# Tuning a nanobody against a putative transcriptional regulator

Target sequence: MQPMDLIARNEAQLAASLRRFRKKAGLTQADVGRAVQMRQATISELEAGSGAKLETLFAVLSALNLELVVRPRDANADIALEDLF

Starting nanobody sequence: QVQLVESGGGLVQAGGSLRLSCAASGFTSDIIEMRWYRQAPGKEREWVAAIKVGDGSTYYADSVKGRFTISRDNAKNTVYLQMNSLKPEDTAVYYCNVLRKTSEGVIEEYWGQGTQVTVSA

A model of the two together, with the target as the first chain:
């Protein structure tokens, strides 16, 4: 069985998920950069979880045929500090 | 590989009890959270209960507090939902849900196939 969704509760988790989807699509960071008219270094910084513009995030999501879903966190009353960073 | 298999559903009279099980196989020691959801006909799926693997903390929706208990068998990667004092409004398909965190830092969500619980008046 394959996972239904990947969950991102912070920048690092989102970055790791994007890296997985890019690799599953057989694309290099340079390939994605060319598709969205950005430098490979910009894609690398996004996938490192070190802060990126929302514009960069949505361009990459589009290039990977992905969308964001915003939903409540029903099960975690005690938010771990790692989820914030 | 990875599989989630629910069992223990069935037909029970109001006031009765059922124990649901979800066996999570093919997961290594990377499960971080196990949860139960339910969906009644014509309604949105709703969260019921959760257990965090790390510290064993349990959480419940208000509608089931005091009646349902979530527990886990660490040795078997199996989560249970003990449902007591069942009411007709508890009738739903109950789904097992698991979160795992991979070594790459990805959080994966997995859903079981569901087990039917029917509570007759």
């Amino acid at each position: 069985m394959q996972p239904m969704d990947l969950i991102a509760r912070n920048e690092a988790q989102l970055a790791a998920s994007l890296r997985r989807f890019r690799k599953k699509a057989g694309l290099t960071q340079a390939d994605v950069g060319r598709a969205v008219q950005m430098r490979q270094a910009t894609i690398s910084e996004l996938e490192a979880g070190s802060g990126a513009k929302l514009e960069t995030l949505f361009a990459v999501l589009s290039a990977l045929n992905l969308e964001l879903v915003v939903r409540p966190r029903d099960a975690n009353a005690d938010i771990a500090l790692e989820d914030l960073f | 590989q990875v599989q989630l298999v629910e069992s223990g559903g069935g037909l029970v009279q109001a006031g009765g009890s059922l124990r649901l099980s979800c066996a999570a196989s093919g997961f290594t020691s990377d499960i971080i959270e196990m949860r139960w959801y339910r969906q009644a006909p014509g309604k949105e799926r709703e969260w019921v209960a959760a257990i965090k693997v790390g510290d064993g903390s349990t959480y419940y929706a208000d509608s089931v507090k005091g009646r349902f208990t979530i527990s886990r068998d660490n040795a078997k990667n199996t989560v249970y939902l003990q449902m007591n004092s069942l009411k007709p409004e508890d009738t739903a398909v109950y789904y097992c849900n698991v979160l795992r965190k991979t070594s790459e830092g990805v959080i994966e969500e997995y859903w079981g196939q569901g087990t039917q619980v029917t509570v007759s008046a």

The target comes from an alphaproteobacterial putative transcriptional regulator with C-terminal CBS domains. All structures and binding outcomes here are computed, not measured. Numbering is sequential along each chain, and residues belong to the nanobody unless labelled as target residues.

Initially, the nanobody's CDR3 loop pairs backbone to backbone with target strand Met4–Ile7 and rests against the target helix bearing Gln13, Ala16 and Arg20. CDR2 and the neighbouring framework meet target Asp74–Asp78. Each candidate is built from, and compared with, the incumbent: the best design so far.

## Candidate 1

Problem: Suppose we introduce Lys101→Met and Glu108→Tyr in CDR3. What happens to binding?

Solution: Predicted binding drops sharply. Glu108 forms a salt bridge with target Arg20, which tyrosine cannot reproduce, while Lys101 only grazes the target. Losing that bridge may matter, but the candidate has no reliable pose and neither mutation is isolated.

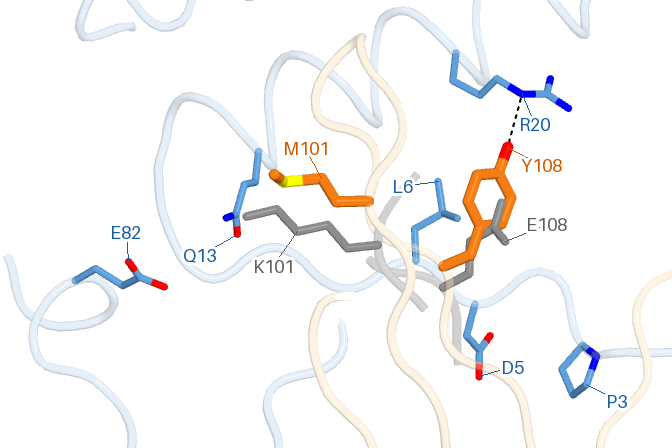
Glu108→Tyr and Lys101→Met near target Leu6, Gln13, Arg20 and Glu82, with old side chains gray, new ones orange and target residues blue. In every panel, a dashed line is a polar contact in that particular model; the discussion ignores those that don't recur across predictions.

## Candidate 2

Problem: Is Glu109→Ile in CDR3 an improvement or a regression?

Solution: A large predicted regression. Glu109 pairs with the target strand and forms a salt bridge with target Arg71. With isoleucine, no convincing complex emerges, suggesting that the charge helps anchor the loop.

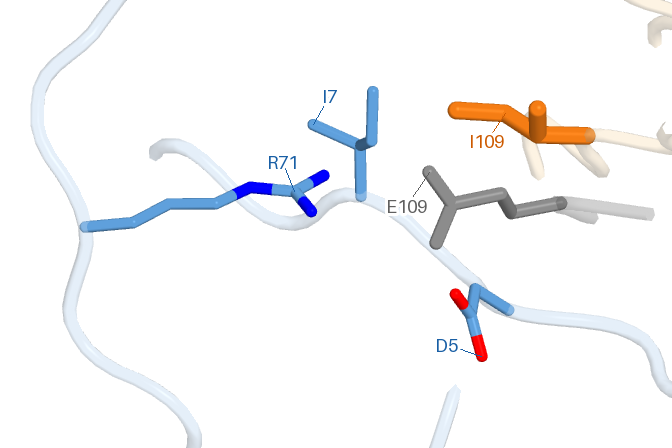
Glu109→Ile beside target Asp5, Ile7 and Arg71.

## Candidate 3

Problem: With Ile31→Arg in CDR1 and Tyr110→Phe in CDR3, would binding strengthen?

Solution: Yes, predicted binding strengthens, and both mutations carry forward. Arg31 reaches target Phe85, whereas isoleucine has no steady partner. The ring at 110 moves from target Met1–Pro3 to target Met4, a suitably nonpolar neighbour. The whole pose shifts, breaking Glu33's salt bridge with target Arg9, and neither mutation can claim sole credit.

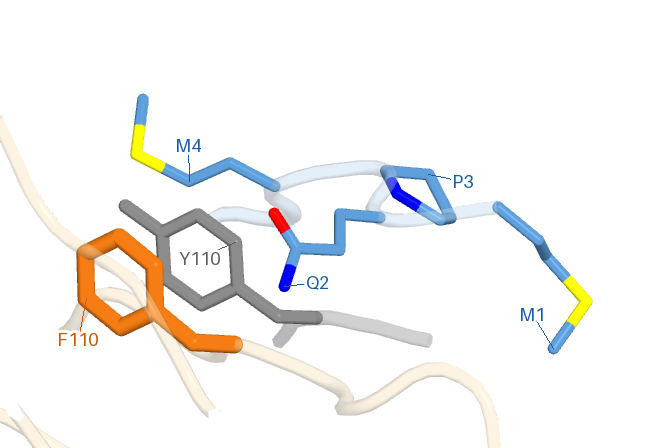
Tyr110→Phe beside target Met1, Gln2, Pro3 and Met4.

## Candidate 4

Problem: What happens if we introduce Arg31→Ile together with Lys52→Asp in CDR2?

Solution: Modelled binding falls steeply, leaving no dependable pose. In the incumbent, Arg31 touches target Phe85 and Lys52 touches target Leu84. Removing both positive charges and adding an acid near target Asp83 plausibly creates repulsion.

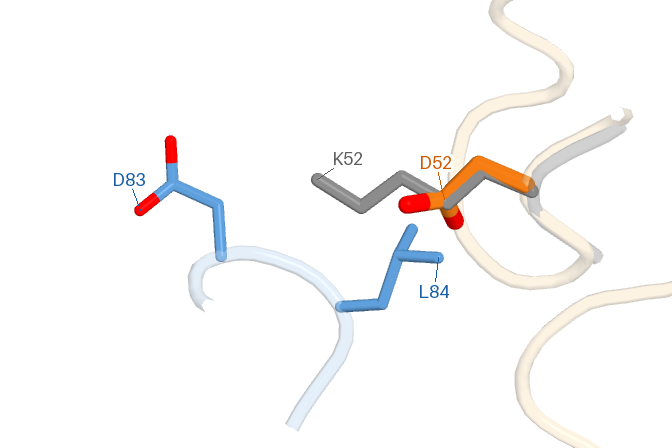
Lys52→Asp, overlaid on the incumbent's pose, near target Asp83 and Leu84.

## Candidate 5

Problem: Do Arg35→Asn in CDR1 and Val106→Asp in CDR3 improve on the incumbent?

Solution: No, they bring a severe predicted regression, with no credible placement. Arg35 only brushes target Asp74, but Val106 nestles against target Leu6, Ala16 and Arg20. Burying a charge in that largely nonpolar patch is a likely cause, though untested alone.

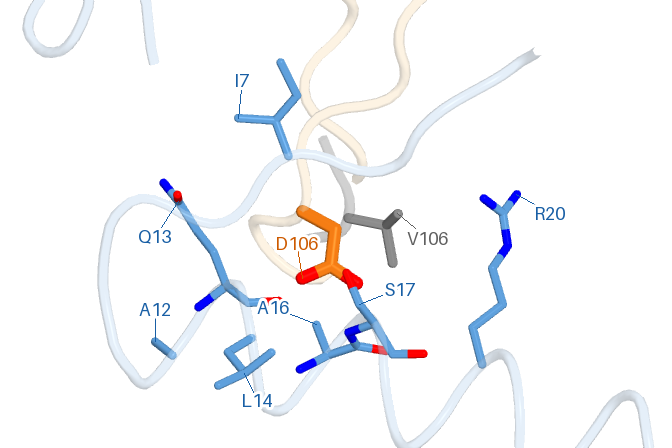
Val106→Asp, overlaid on the incumbent's pose, near target Gln13, Ala16 and Arg20.

## Candidate 6

Problem: If the nanobody carried Val106→Ile, would it bind more strongly?

Solution: No, it is predicted to weaken. Isoleucine keeps the same neighbours, target Leu6, Ala16 and Arg20, while Lys52 loses touch with target Leu84. The extra carbon may fit less comfortably, but the local contacts offer no clear explanation.

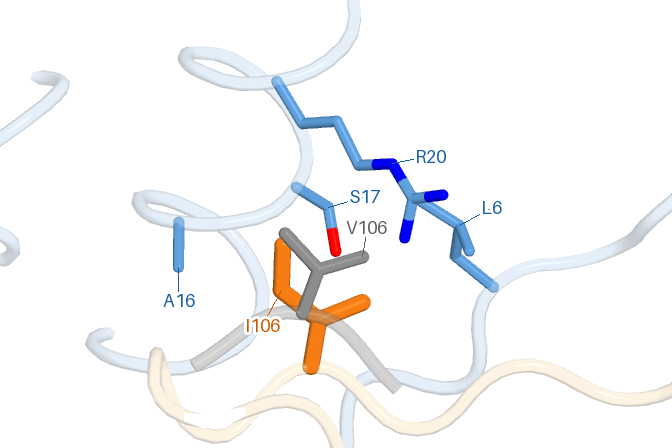
Val106→Ile beside target Leu6, Ala16, Ser17 and Arg20.

## Candidate 7

Problem: Suppose we introduce Glu33→His in CDR1. How does binding respond?

Solution: Predicted binding increases, and His33 joins the incumbent. Glutamate rests against target Leu81. Histidine keeps that contact, reaches target Leu84, and hydrogen-bonds to target Asp83 and the backbone of target Ala80. Arg31 and Lys101 trade their contacts with target Phe85 for hydrogen bonds to the target backbone. Removing an acid probably suits this greasy, acidic tail.

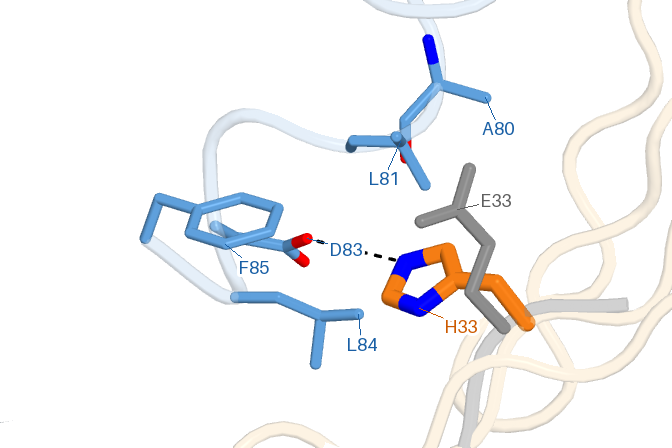
Glu33→His among target Ala80, Leu81, Asp83 and Leu84.

## Candidate 8

Problem: Is Glu109→Lys a step forward or back?

Solution: A long step back in predicted binding. Backbone pairing with target Asp5 and packing against target Ile7 survive, but the salt bridge with target Arg71 becomes an encounter between positive charges. Together with Candidate 2, this suggests that 109 needs its acid, despite target Asp5 nearby.

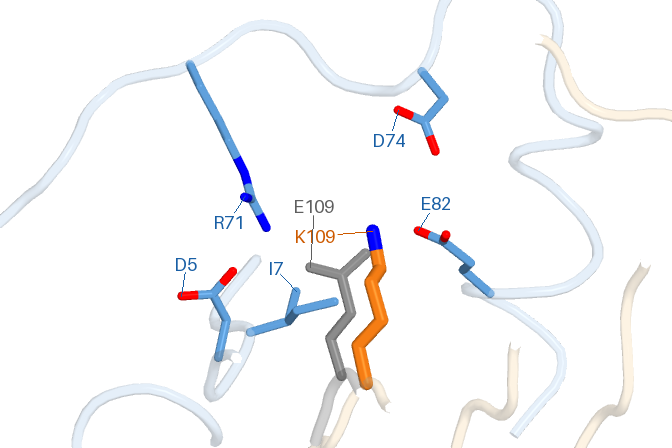
Glu109→Lys near target Asp5, Ile7 and Arg71.

## Candidate 9

Problem: Would Ile107→Leu in CDR3 strengthen binding?

Solution: No, computed binding weakens greatly. Leucine keeps the backbone hydrogen bond with target Ile7 and still touches target Ile7 and Phe85, but loses target Gln13 and Leu84. These side chains are isomers, so the position of the branch appears to matter.

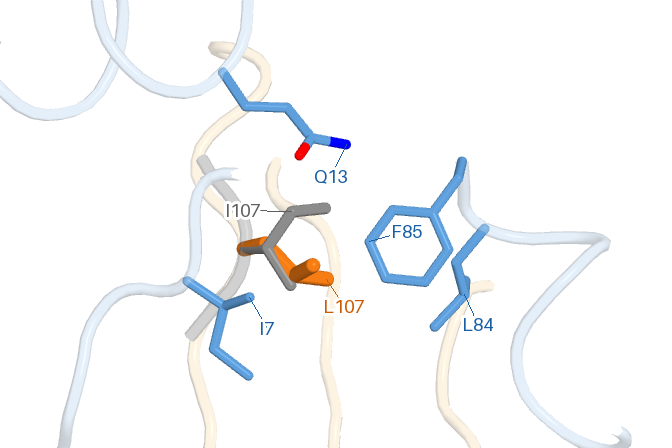
Ile107→Leu among target Ile7, Gln13, Leu84 and Phe85.

## Candidate 10

Problem: What happens when Arg31→Tyr accompanies Tyr59→Trp in CDR2?

Solution: Predicted binding stays put, so the incumbent remains. Tyr31 gives up arginine's hydrogen bond to the backbone of target Asp83 and merely skims target Leu84. Trp59 keeps target Ala80 but loses target Ile79. The added aromatic bulk apparently finds little to grip.

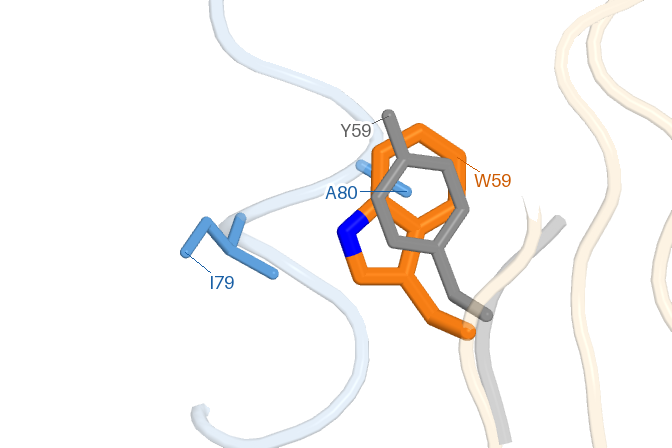
Tyr59→Trp beside target Ile79 and Ala80.

## Candidate 11

Problem: Is Leu99→Phe in CDR3 an improvement or a regression?

Solution: A predicted improvement, and Phe99 is kept. Leucine touches target Leu81 and Leu84, and phenylalanine extends this to target Ile7 and Phe85. The ring seems to complete a hydrophobic cluster joining the target's strand and tail, outweighing the hydrogen bonds that Arg31 and Lys101 lose.

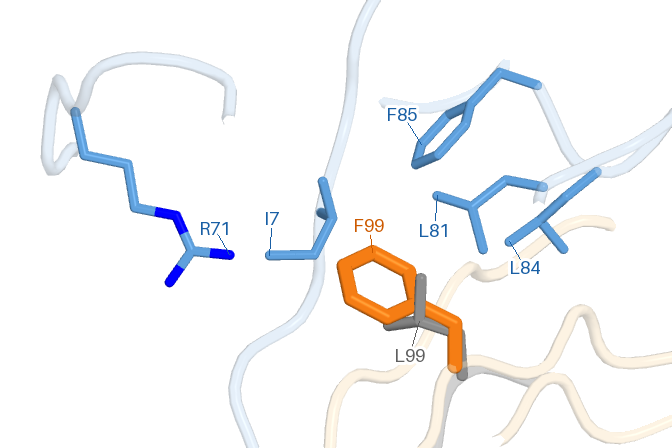
Leu99→Phe among target Ile7, Leu81, Leu84 and Phe85.

## Candidate 12

Problem: If CDR3 carried Gly105→Ile and Glu108→Ser, would binding tighten?

Solution: No, it is predicted to be much weaker. Ile105 lies against target Ala12, Gln13 and Ala16, on a helix that glycine hardly reaches. However, Ser108 loses target Leu6 and the salt bridge with target Arg20, and Ile107 loses target Gln13. Either mutation could be responsible.

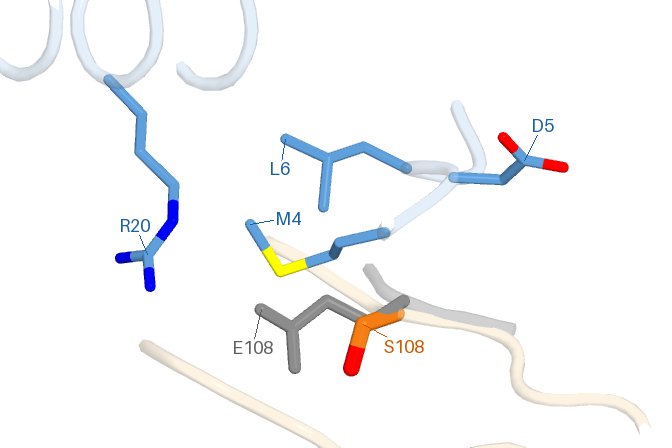
Glu108→Ser near target Met4, Leu6 and Arg20.

## Candidate 13

Problem: Suppose we introduce His33→Val and Phe110→Trp. What happens to binding?

Solution: Modelled binding increases, and both mutations enter the incumbent. His33 by now only leans on target Leu81 and Leu84, and nonpolar valine adds target Ala80. Trp110 retains target Gln2 and Met4. Elsewhere, Lys52 gains a salt bridge with target Asp83, while Lys101 and Trp111 hydrogen-bond to the backbones of target Leu84 and Pro3, respectively. The mutations' contributions cannot be separated.

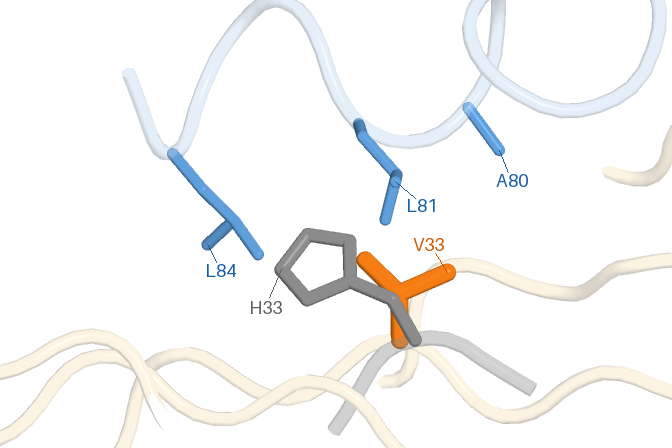
His33→Val beside target Ala80, Leu81 and Leu84.

## Candidate 14

Problem: Does Glu108→Met improve on the incumbent or fall behind it?

Solution: It falls behind in predicted binding. Methionine preserves packing against target Met4 and Leu6 and touches target Arg20, but cannot form the salt bridge. Arg35 and Trp111 also lose hydrogen bonds. Every replacement tried at 108 is consistent with a preference for negative charge.

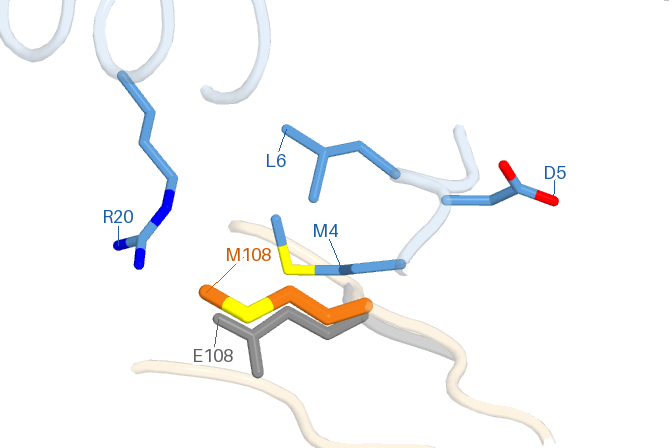
Glu108→Met near target Met4, Leu6 and Arg20.

## Candidate 15

Problem: Would Lys52→Ala, combined with Thr102→Glu in CDR3, strengthen binding?

Solution: No, predicted binding stays about the same, and neither is kept. Ala52 loses the salt bridge with target Asp83, while either residue at 102 scarcely reaches target Arg20. That bridge looks dispensable, unless the mutations offset each other.

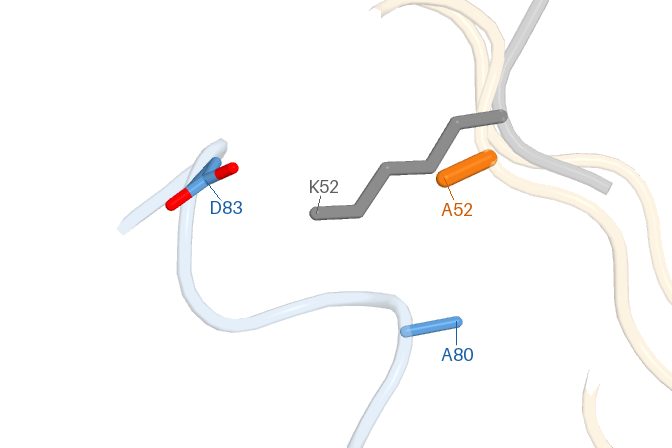
Lys52→Ala near target Ala80 and Asp83.

## Candidate 16

Problem: What happens if we combine Arg31→Ile and Val106→Ile?

Solution: Computed binding decreases. In this incumbent, Arg31 hydrogen-bonds to the backbone of target Asp83 and touches target Leu84, whereas Ile31 makes no lasting contact. Ile106 adds target Ser17 to valine's neighbours, but Candidate 6 suggests it is a liability even alone.

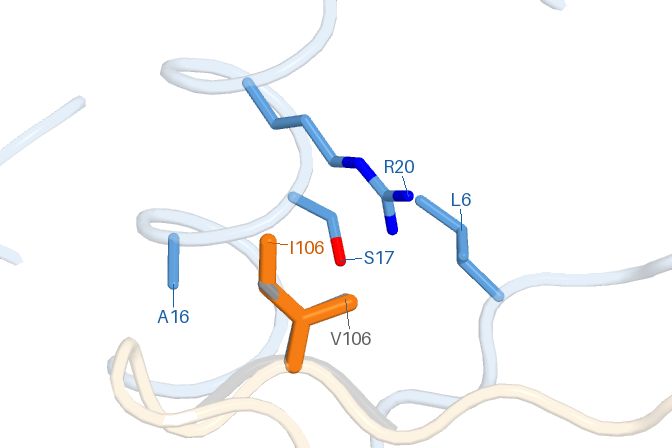
Val106→Ile against target Leu6, Ala16, Ser17 and Arg20.

## Candidate 17

Problem: Is Lys52→Ser an improvement or a regression?

Solution: Neither; it is predicted to perform on par, so Lys52 stays. Serine abandons both the packing against target Ala80 and the salt bridge with target Asp83. This single mutation supports the inference that the bridge adds little.

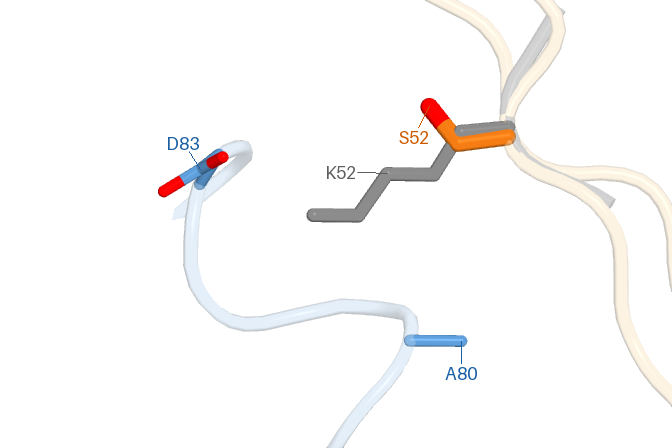
Lys52→Ser near target Ala80 and Asp83.

## Candidate 18

Problem: If the nanobody carried Tyr59→His, would binding get stronger?

Solution: No, modelled binding holds roughly steady, and Tyr59 remains. Both rings lie against target Ile79 and Ala80, so the smaller one seems sufficient for this surface.

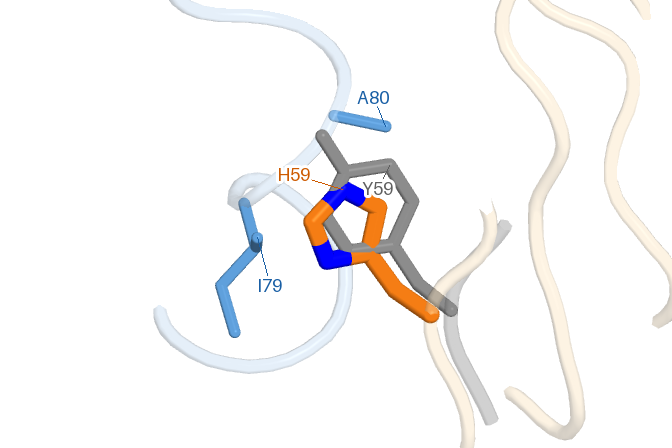
Tyr59→His beside target Ile79 and Ala80.

## Candidate 19

Problem: Suppose we introduce Lys52→Arg and Ile107→Lys. What happens to binding?

Solution: Predicted binding plunges, and no trustworthy pose remains. Arginine preserves the charge facing target Asp83, but lysine puts a charge where Ile107 meets target Ile7, Gln13 and Phe85. Given Candidate 9, position 107 is the likelier cause, though it is not isolated here.

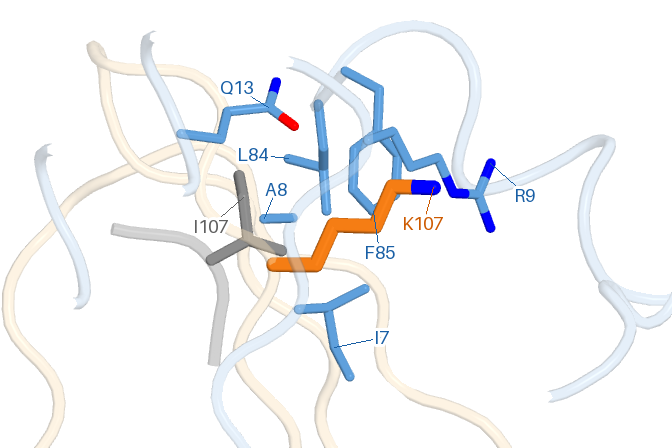
Ile107→Lys, overlaid on the incumbent's pose, near target Ile7, Gln13 and Phe85.

## The resulting design

Candidate 13 is the overall best, with a confidently modelled interface and far better predicted binding than the start. It carries Ile31→Arg, Glu33→Val, Leu99→Phe and Tyr110→Trp.

Final sequence: QVQLVESGGGLVQAGGSLRLSCAASGFTSDRIVMRWYRQAPGKEREWVAAIKVGDGSTYYADSVKGRFTISRDNAKNTVYLQMNSLKPEDTAVYYCNVFRKTSEGVIEEWWGQGTQVTVSA

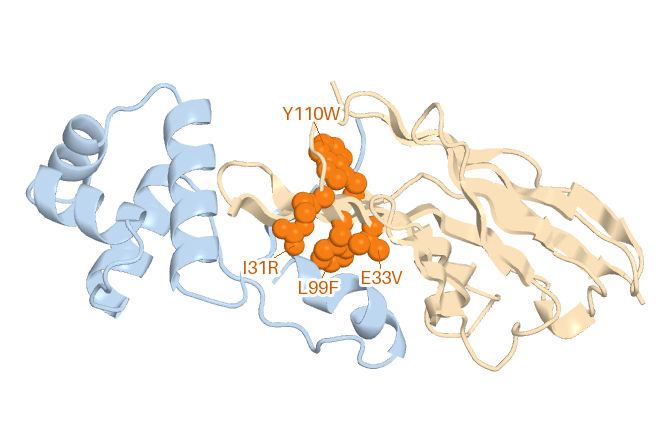
The final complex, with the target pale blue, the nanobody pale orange and side chains that differ from the start as orange spheres.

## What this target wants

The predictions favor a CDR3 that pairs with the target strand through the backbones of 107 and 109, with glutamates at 108 and 109 facing target Arg20 and Arg71. Beside them, they prefer precise nonpolar shapes: valine at 106 and isoleucine at 107.

Against the target's hydrophobic tail, they favor phenylalanine at 99 and an uncharged residue at 33. Arg31, Val33 and Trp110 belong to the best combination, although each arrives alongside another mutation. Position 52 tolerates small residues, and 59 accepts other rings.

The predictions discourage removing or reversing the charges at 108 and 109, and charging or reshaping 106 and 107, even with a replacement as conservative as leucine for isoleucine.